Substitutions in a minibinder against 6-carboxy-5,6,7,8-tetrahydropterin synthase

The target is 6-carboxy-5,6,7,8-tetrahydropterin synthase from Bacteria candidate phyla.

Target sequence: MAEIGTIQRFRASHGKDNHEHDFKVVVVLGGPIDNDTGYVSGVDHHDLIDKLKQILGKLEDQNLNQILKDDGSKSSGMESIATYVLKRLLPDLPSLKLVKVWETDDRYAIIYPGDIGNV

Starting binder sequence: MMKTYLVQFVVEDEDGERKEYREFEVPADDNDEVSLDDLEEAIDEAAEEFEEEGGDILQANWQRLSN

Predicted complex (target, then binder):
Amino acid sequence: MAEIGTIQRFRASHGKDNHEHDFKVVVVLGGPIDNDTGYVSGVDHHDLIDKLKQILGKLEDQNLNQILKDDGSKSSGMESIATYVLKRLLPDLPSLKLVKVWETDDRYAIIYPGDIGNV
Amino acid sequence: MMKTYLVQFVVEDEDGERKEYREFEVPADDNDEVSLDDLEEAIDEAAEEFEEEGGDILQANWQRLSN
Repeated sequence: MAEIGTIQRFRASHGKDNHEHDFKVVVVLGGPIDNDTGYVSGVDHHDLIDKLKQILGKLEDQNLNQILKDDGSKSSGMESIATYVLKRLLPDLPSLKLVKVWETDDRYAIIYPGDIGNV
Repeated sequence: MMKTYLVQFVVEDEDGERKEYREFEVPADDNDEVSLDDLEEAIDEAAEEFEEEGGDILQANWQRLSN
């Protein structure tokens, strides 16, 4: 099976003290090569890249506490960020495999489509 | 067993954005699965050349190719 992915970064503040992090976001999509387009699961890699860039552009330089609270999260950690991103990609990209968010060089969370609960 | 990845790096320096391409191979297990941790490590290692030249890695975009 074929696979495409993108790694992008954004800077934002979160937590009780509104401290800043450079977050790294990894998105992976996989599946068969579509016979008509030659794309992985029929998804243009540029479309994946642009969709993620637009999502992260809404988080860039923002305080994530309120954004994520308004999205229904109890926290503003990397799990909540990954969930926020997954929720906005999955409707258009059902072949999405995972979203991974690094908060620091050695701390990350991964959210899979099955992790976001009932539809 | 090795799987081939084509990686596009979007790099920014004082003069603007540029795209750099690397192709490299990542070990797979007996089920042809590559660890995302191993892939990210390979991407980070390949990106060090650009960072040593003063570039900032804005994105890394990859495709796994069938061998």

All structures and binding effects here come from computation, not measurement.

Binding after L6->F, in the binder's first strand, is predicted to be better than that of the starting design. Neither leucine nor phenylalanine keeps a steady contact with the target, although binder L65 now packs against target I33. The larger ring may act indirectly, by adjusting the binder's own packing. This variant becomes the incumbent.

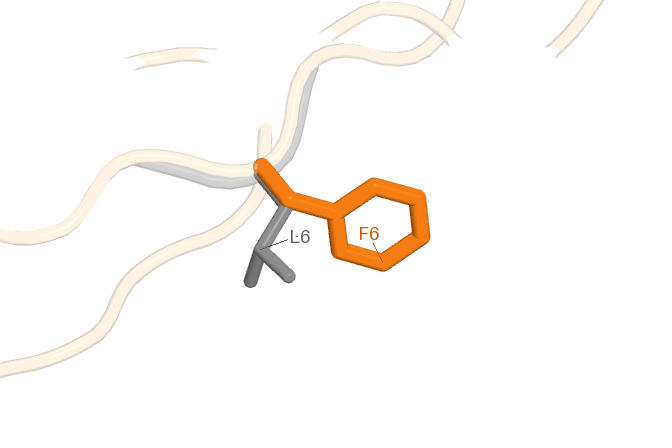
L6->F, with no target residue near enough to draw; close-ups show the old side chain in gray, the new one in orange and target residues in blue. In every panel, a dashed line is a polar contact in that particular model; a bond that most other predictions lack is treated as absent in the text.

If the incumbent is edited by N67->I, at the end of its tail, it is expected to bind less strongly. Neither residue engages the target consistently, so the contacts do not explain the loss. N67 stays.

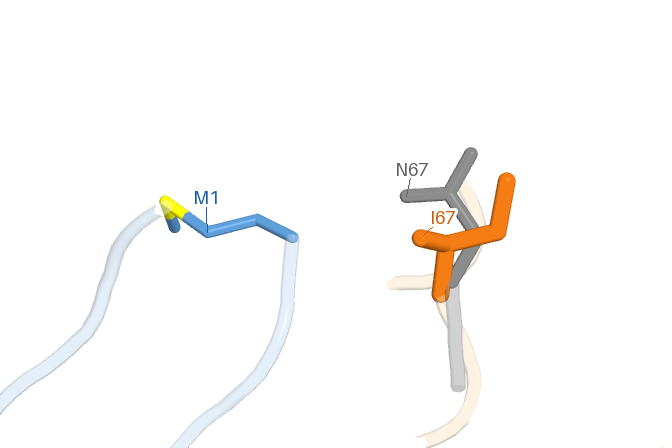
N67->I, with target M1.

W62->F, in the binder's third strand, is flagged as a possible gain in predicted affinity. Tryptophan pairs its backbone with target G5, makes a backbone hydrogen bond to target H45, and packs against target G5, T6, I7, V26 and V28. Phenylalanine keeps the pairing and the packing on G5, I7 and V28, but gives up the rest. Binder L36 trades target V26 for K100, and binder L65 leaves target I33. The smaller ring may sit more comfortably on this largely nonpolar patch, even though it touches less of it. The incumbent now carries F6 and F62.

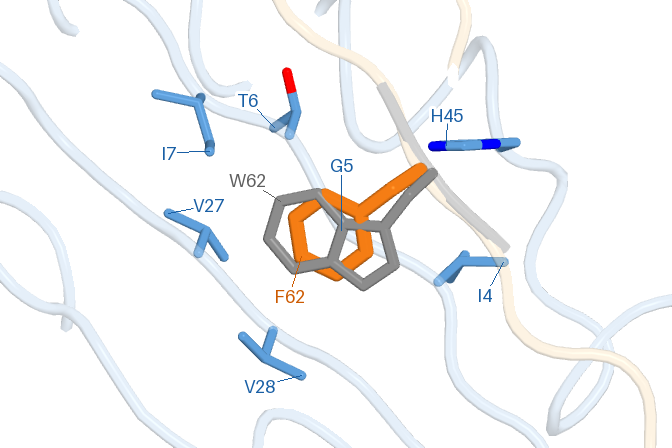
W62->F, with target residues including G5, I7, V28 and H45.

Swapping in E40->G, in the binder's helix, leaves a far weaker predicted binder. The glutamate forms salt bridges with target K24 and K100, hydrogen-bonds to target W102, and packs against K100 and W102. Glycine holds none of these contacts. The loss probably reflects how well a long acidic side chain suits this basic patch, and glycine's flexibility may also loosen the helix. E40 is retained.

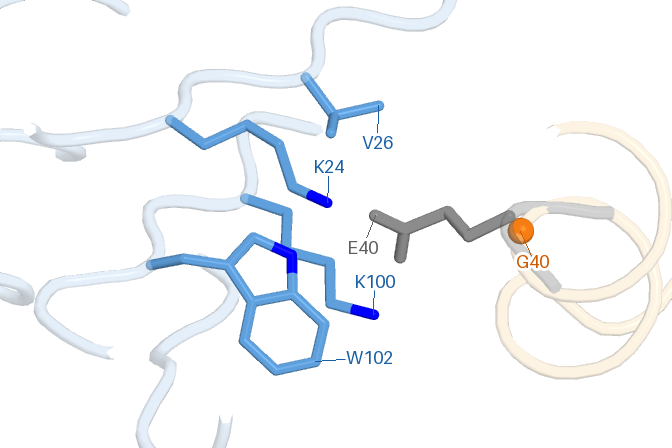
E40->G, with target K24, V26, K100 and W102.

Modelled binding deteriorates sharply after N61->R, in the third strand. Asparagine hydrogen-bonds to target T6 and packs against target I49. Arginine still reaches I49 and adds packing and a hydrogen bond with target H45, but loses the bond to T6. Nearby, binder A60 gains a backbone hydrogen bond to T6, and binder Q59 shifts from target Q8 to I49. The new contacts apparently cannot replace the fit of the compact amide, so N61 stays.

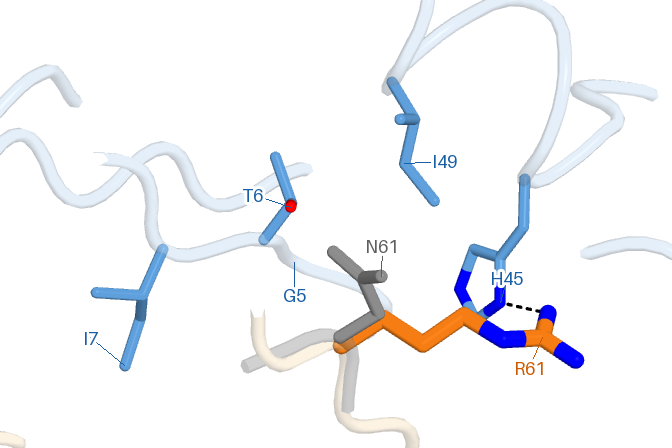
N61->R, with target residues including T6, H45 and I49.

The variant with F62->E is a much weaker predicted hit than the incumbent. Phenylalanine lies against target G5, I7 and V28, whereas with glutamate the binder cannot be placed reliably on the target, so no new contacts can be described. Burying a charge on this nonpolar surface, without the ring to cover it, is likely to be costly. F62 remains.

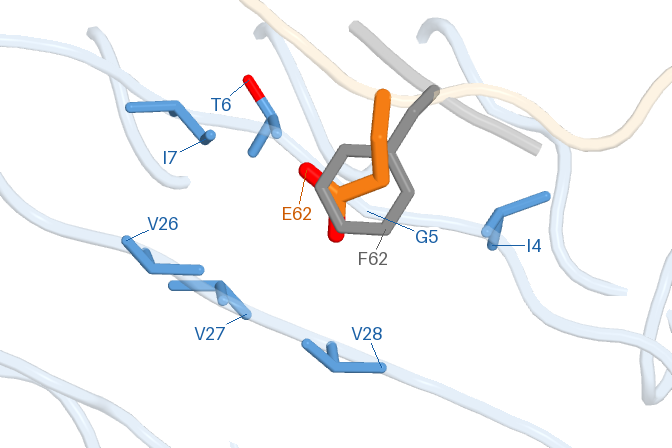
F62->E laid onto the earlier design's pose, with target residues including G5, I7 and V28.

Predicted binding after Q59->S, also in the third strand, is worse than that of the incumbent. Glutamine packs against target Q8, while serine only grazes target I7 and Q8. Binder L36 regains target V26, but the shorter side chain seems to lack the reach needed at position 59. The substitution is dropped.

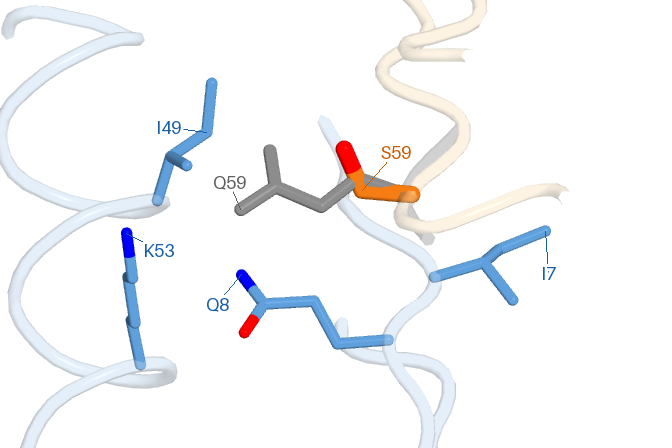
Q59->S, with target I7, Q8, I49 and K53.

Edited by N61->S, the binder is expected to bind much less strongly. Serine preserves the hydrogen bond to target T6, but packs against target H45 instead of I49. As with arginine, binder A60 gains a backbone hydrogen bond to T6. Arginine keeps I49 without T6 and serine keeps T6 without I49, which suggests that asparagine is favored because it serves both at once. N61 is kept.

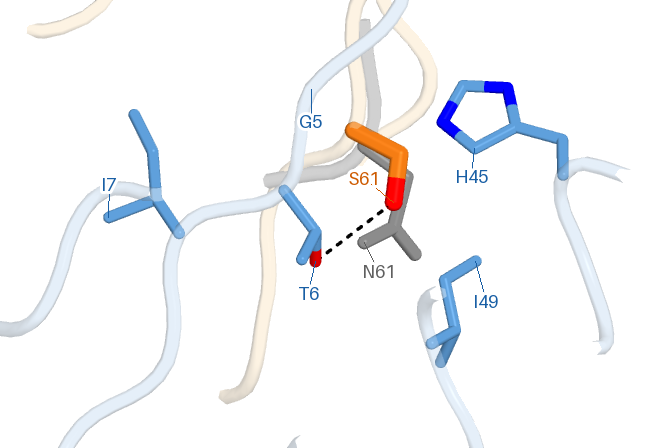
N61->S, with target residues including T6, H45 and I49.

M1->N, at the binder's N-terminus, is flagged for a possible rise in computed affinity. Neither side chain makes a lasting contact with the target. Binder L36 picks up packing on target V26, but that also happens in variants that fare worse, so the contacts offer no clear explanation. N1 joins F6 and F62 in the incumbent.

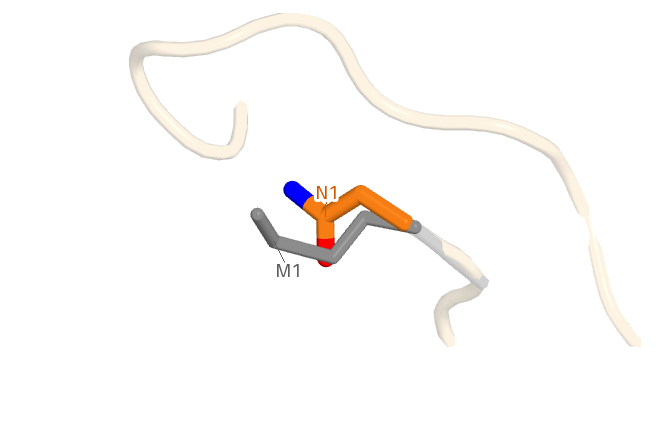
Binder M1->N, with no target residue near enough to draw.

Swapping in R64->Q, late in the third strand, gives a weaker predicted binder. Arginine pairs its backbone with target E3 and hydrogen-bonds to the backbone of target M1. Glutamine keeps the pairing and packs against E3, but loses the bond to M1. Binder Y5 also loses its hydrogen bond to target E3, and binder L36 its packing on target K100. Arginine's long, hydrogen-donating side chain may help secure the target's N-terminus, and it stays.

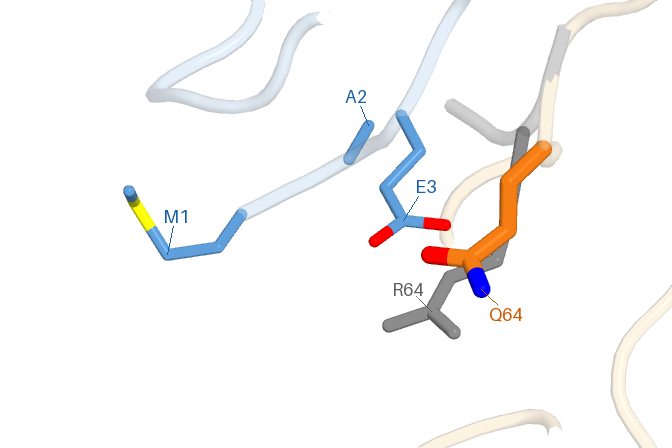
R64->Q, with target M1, A2 and E3.

Modelled binding remains comparable after S66->T, in the tail. Both residues merely brush target M1 and A2. Threonine keeps the hydroxyl and adds a methyl group that seems to find nothing useful to do. The incumbent keeps S66.

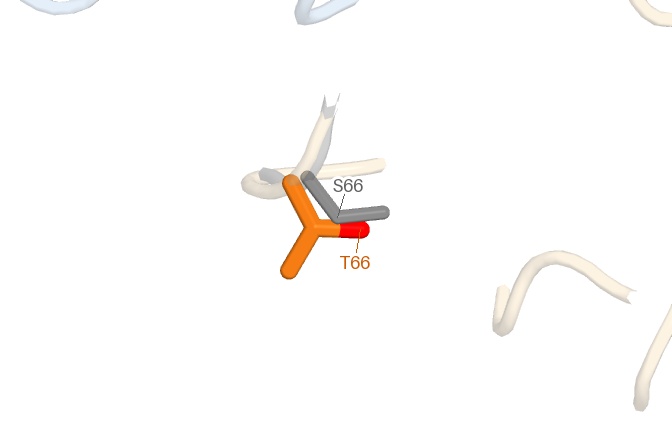
S66->T, with no target residue near enough to draw.

The variant with Q63->E, in the third strand, is predicted to be a hit on par with the incumbent. Glutamine and glutamate both pack against target I4. They are nearly the same shape, so this contact appears indifferent to the added charge. The substitution is not carried forward.

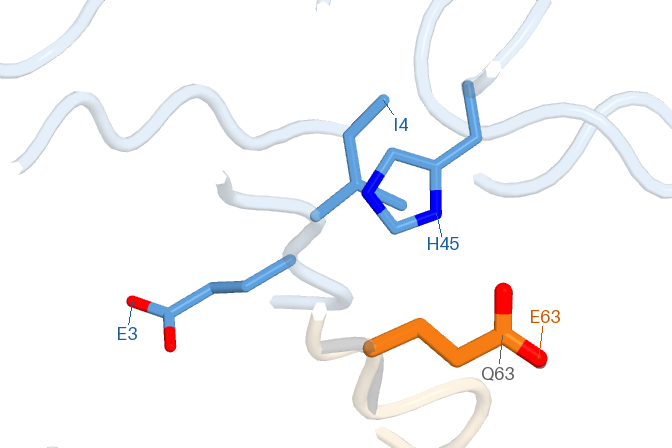
Q63->E, with target E3, I4 and H45.

Binding after S66->A is predicted to fall below that of the incumbent. Like serine, alanine makes only glancing contact with target M1 and A2, while binder L36 loses its packing on target V26. Since threonine is tolerated, a hydroxyl may help the tail, though no specific contact shows how. S66 stays.

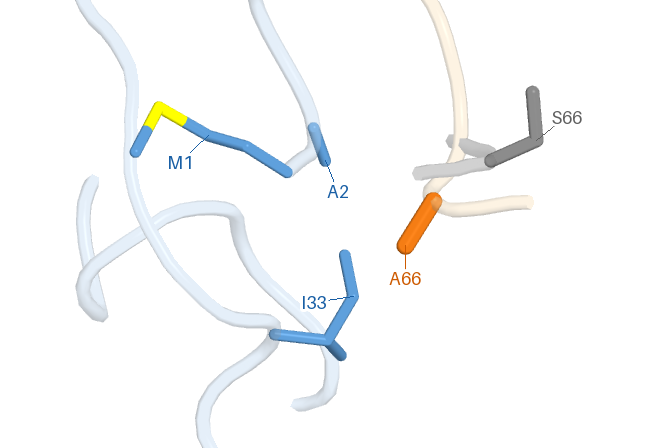
S66->A, with target M1, A2 and I33.

If the binder is edited by E33->P, in the loop before its helix, it is expected to bind far less strongly. The glutamate forms a salt bridge with target K97, despite lying near the like charge of target E3. Proline has no steady contact with the target. Binder L36 and I43 also lose their packing on target K100 and I7, respectively, although binder D44 gains a salt bridge with target K24. Both the missing charge and a stiffened loop that shifts the helix could contribute. E33 is retained.

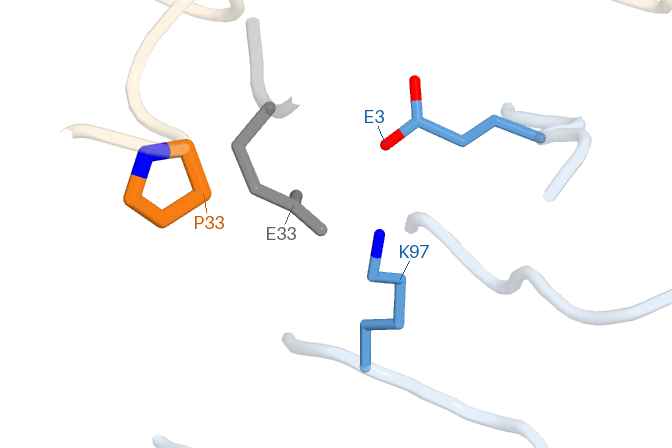
E33->P, with target E3 and K97.

R64->L is flagged as a possible loss of predicted affinity. Like glutamine, leucine keeps the backbone pairing with target E3 and packs against it, but lacks the hydrogen bond to target M1. Binder F62 also trades target V28 for I4. A polar and a nonpolar replacement both fall short, which points to arginine's reach, or perhaps its charge beside the acidic E3. R64 remains.

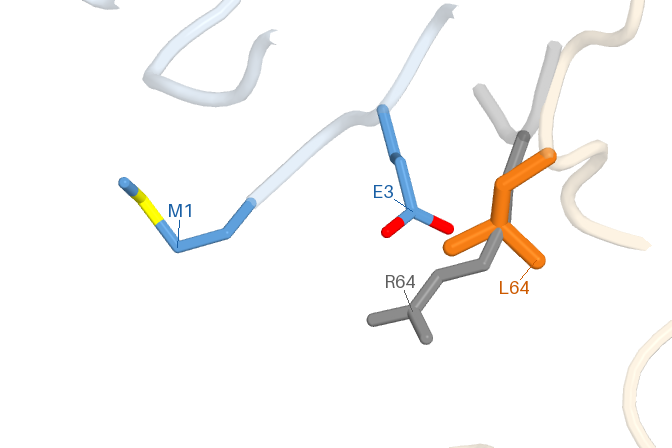
R64->L, with target M1 and E3.

Swapping in F62->V leaves a much weaker predicted binder. The phenylalanine packs against target G5, I7 and V28, and with valine no dependable bound arrangement emerges. Valine is nonpolar and well suited to strands, so those properties alone seem insufficient. Considered alongside tryptophan and glutamate, it suggests that the site needs a broad aromatic ring to fill the space over target G5, which has no side chain. F62 stays.

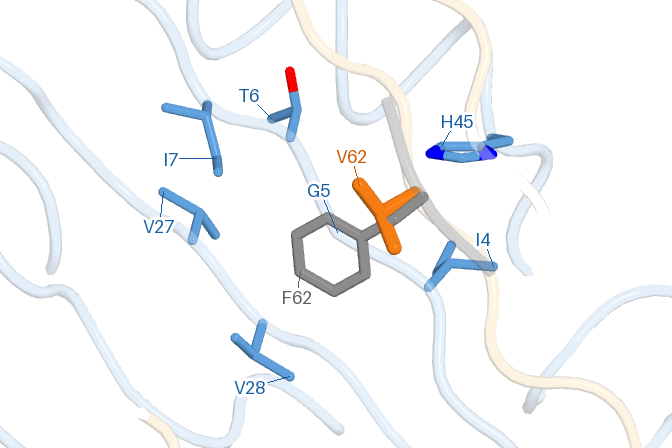
F62->V laid onto the earlier design's pose, with target residues including G5, I7 and V28.

The best design overall carries M1->N + L6->F + W62->F. It is predicted to bind far better than the starting design, with a confidently modelled interface.

Final binder sequence: NMKTYFVQFVVEDEDGERKEYREFEVPADDNDEVSLDDLEEAIDEAAEEFEEEGGDILQANFQRLSN

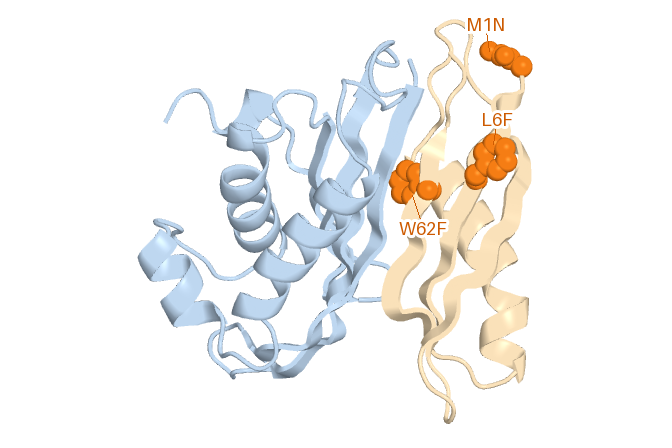
The final complex, with the target in pale blue, the binder in pale orange and the side chains that differ from the start as orange spheres.

The predictions favor a binder that pairs a strand with the target's first strand, joining the backbones of binder A60, F62 and R64 to target I7, G5 and E3. Along it, they favor an aromatic side chain at 62, with phenylalanine ahead of tryptophan, and asparagine at 61 to meet both target T6 and I49. Glutamine at 59 reaches target Q8, and arginine at 64 reaches the backbone of target M1. Binder position 63 accepts glutamine or glutamate, and 66 accepts serine or threonine.

On the helix and its preceding loop, the predictions favor acidic side chains facing the target's lysines: binder E40 against K24 and K100, and binder E33 against K97. Binder D37 adds a salt bridge to target K100, while binder L36 and I43 supply nonpolar packing, though none of these is varied here. Away from the interface, F6 and N1 are favored in the binder for reasons the contacts leave open.

The predictions weigh most heavily against glutamate or valine at binder position 62, arginine or serine at 61, glycine at 40 and proline at 33. They also disfavor serine at 59, glutamine or leucine at 64, alanine at 66 and isoleucine at 67.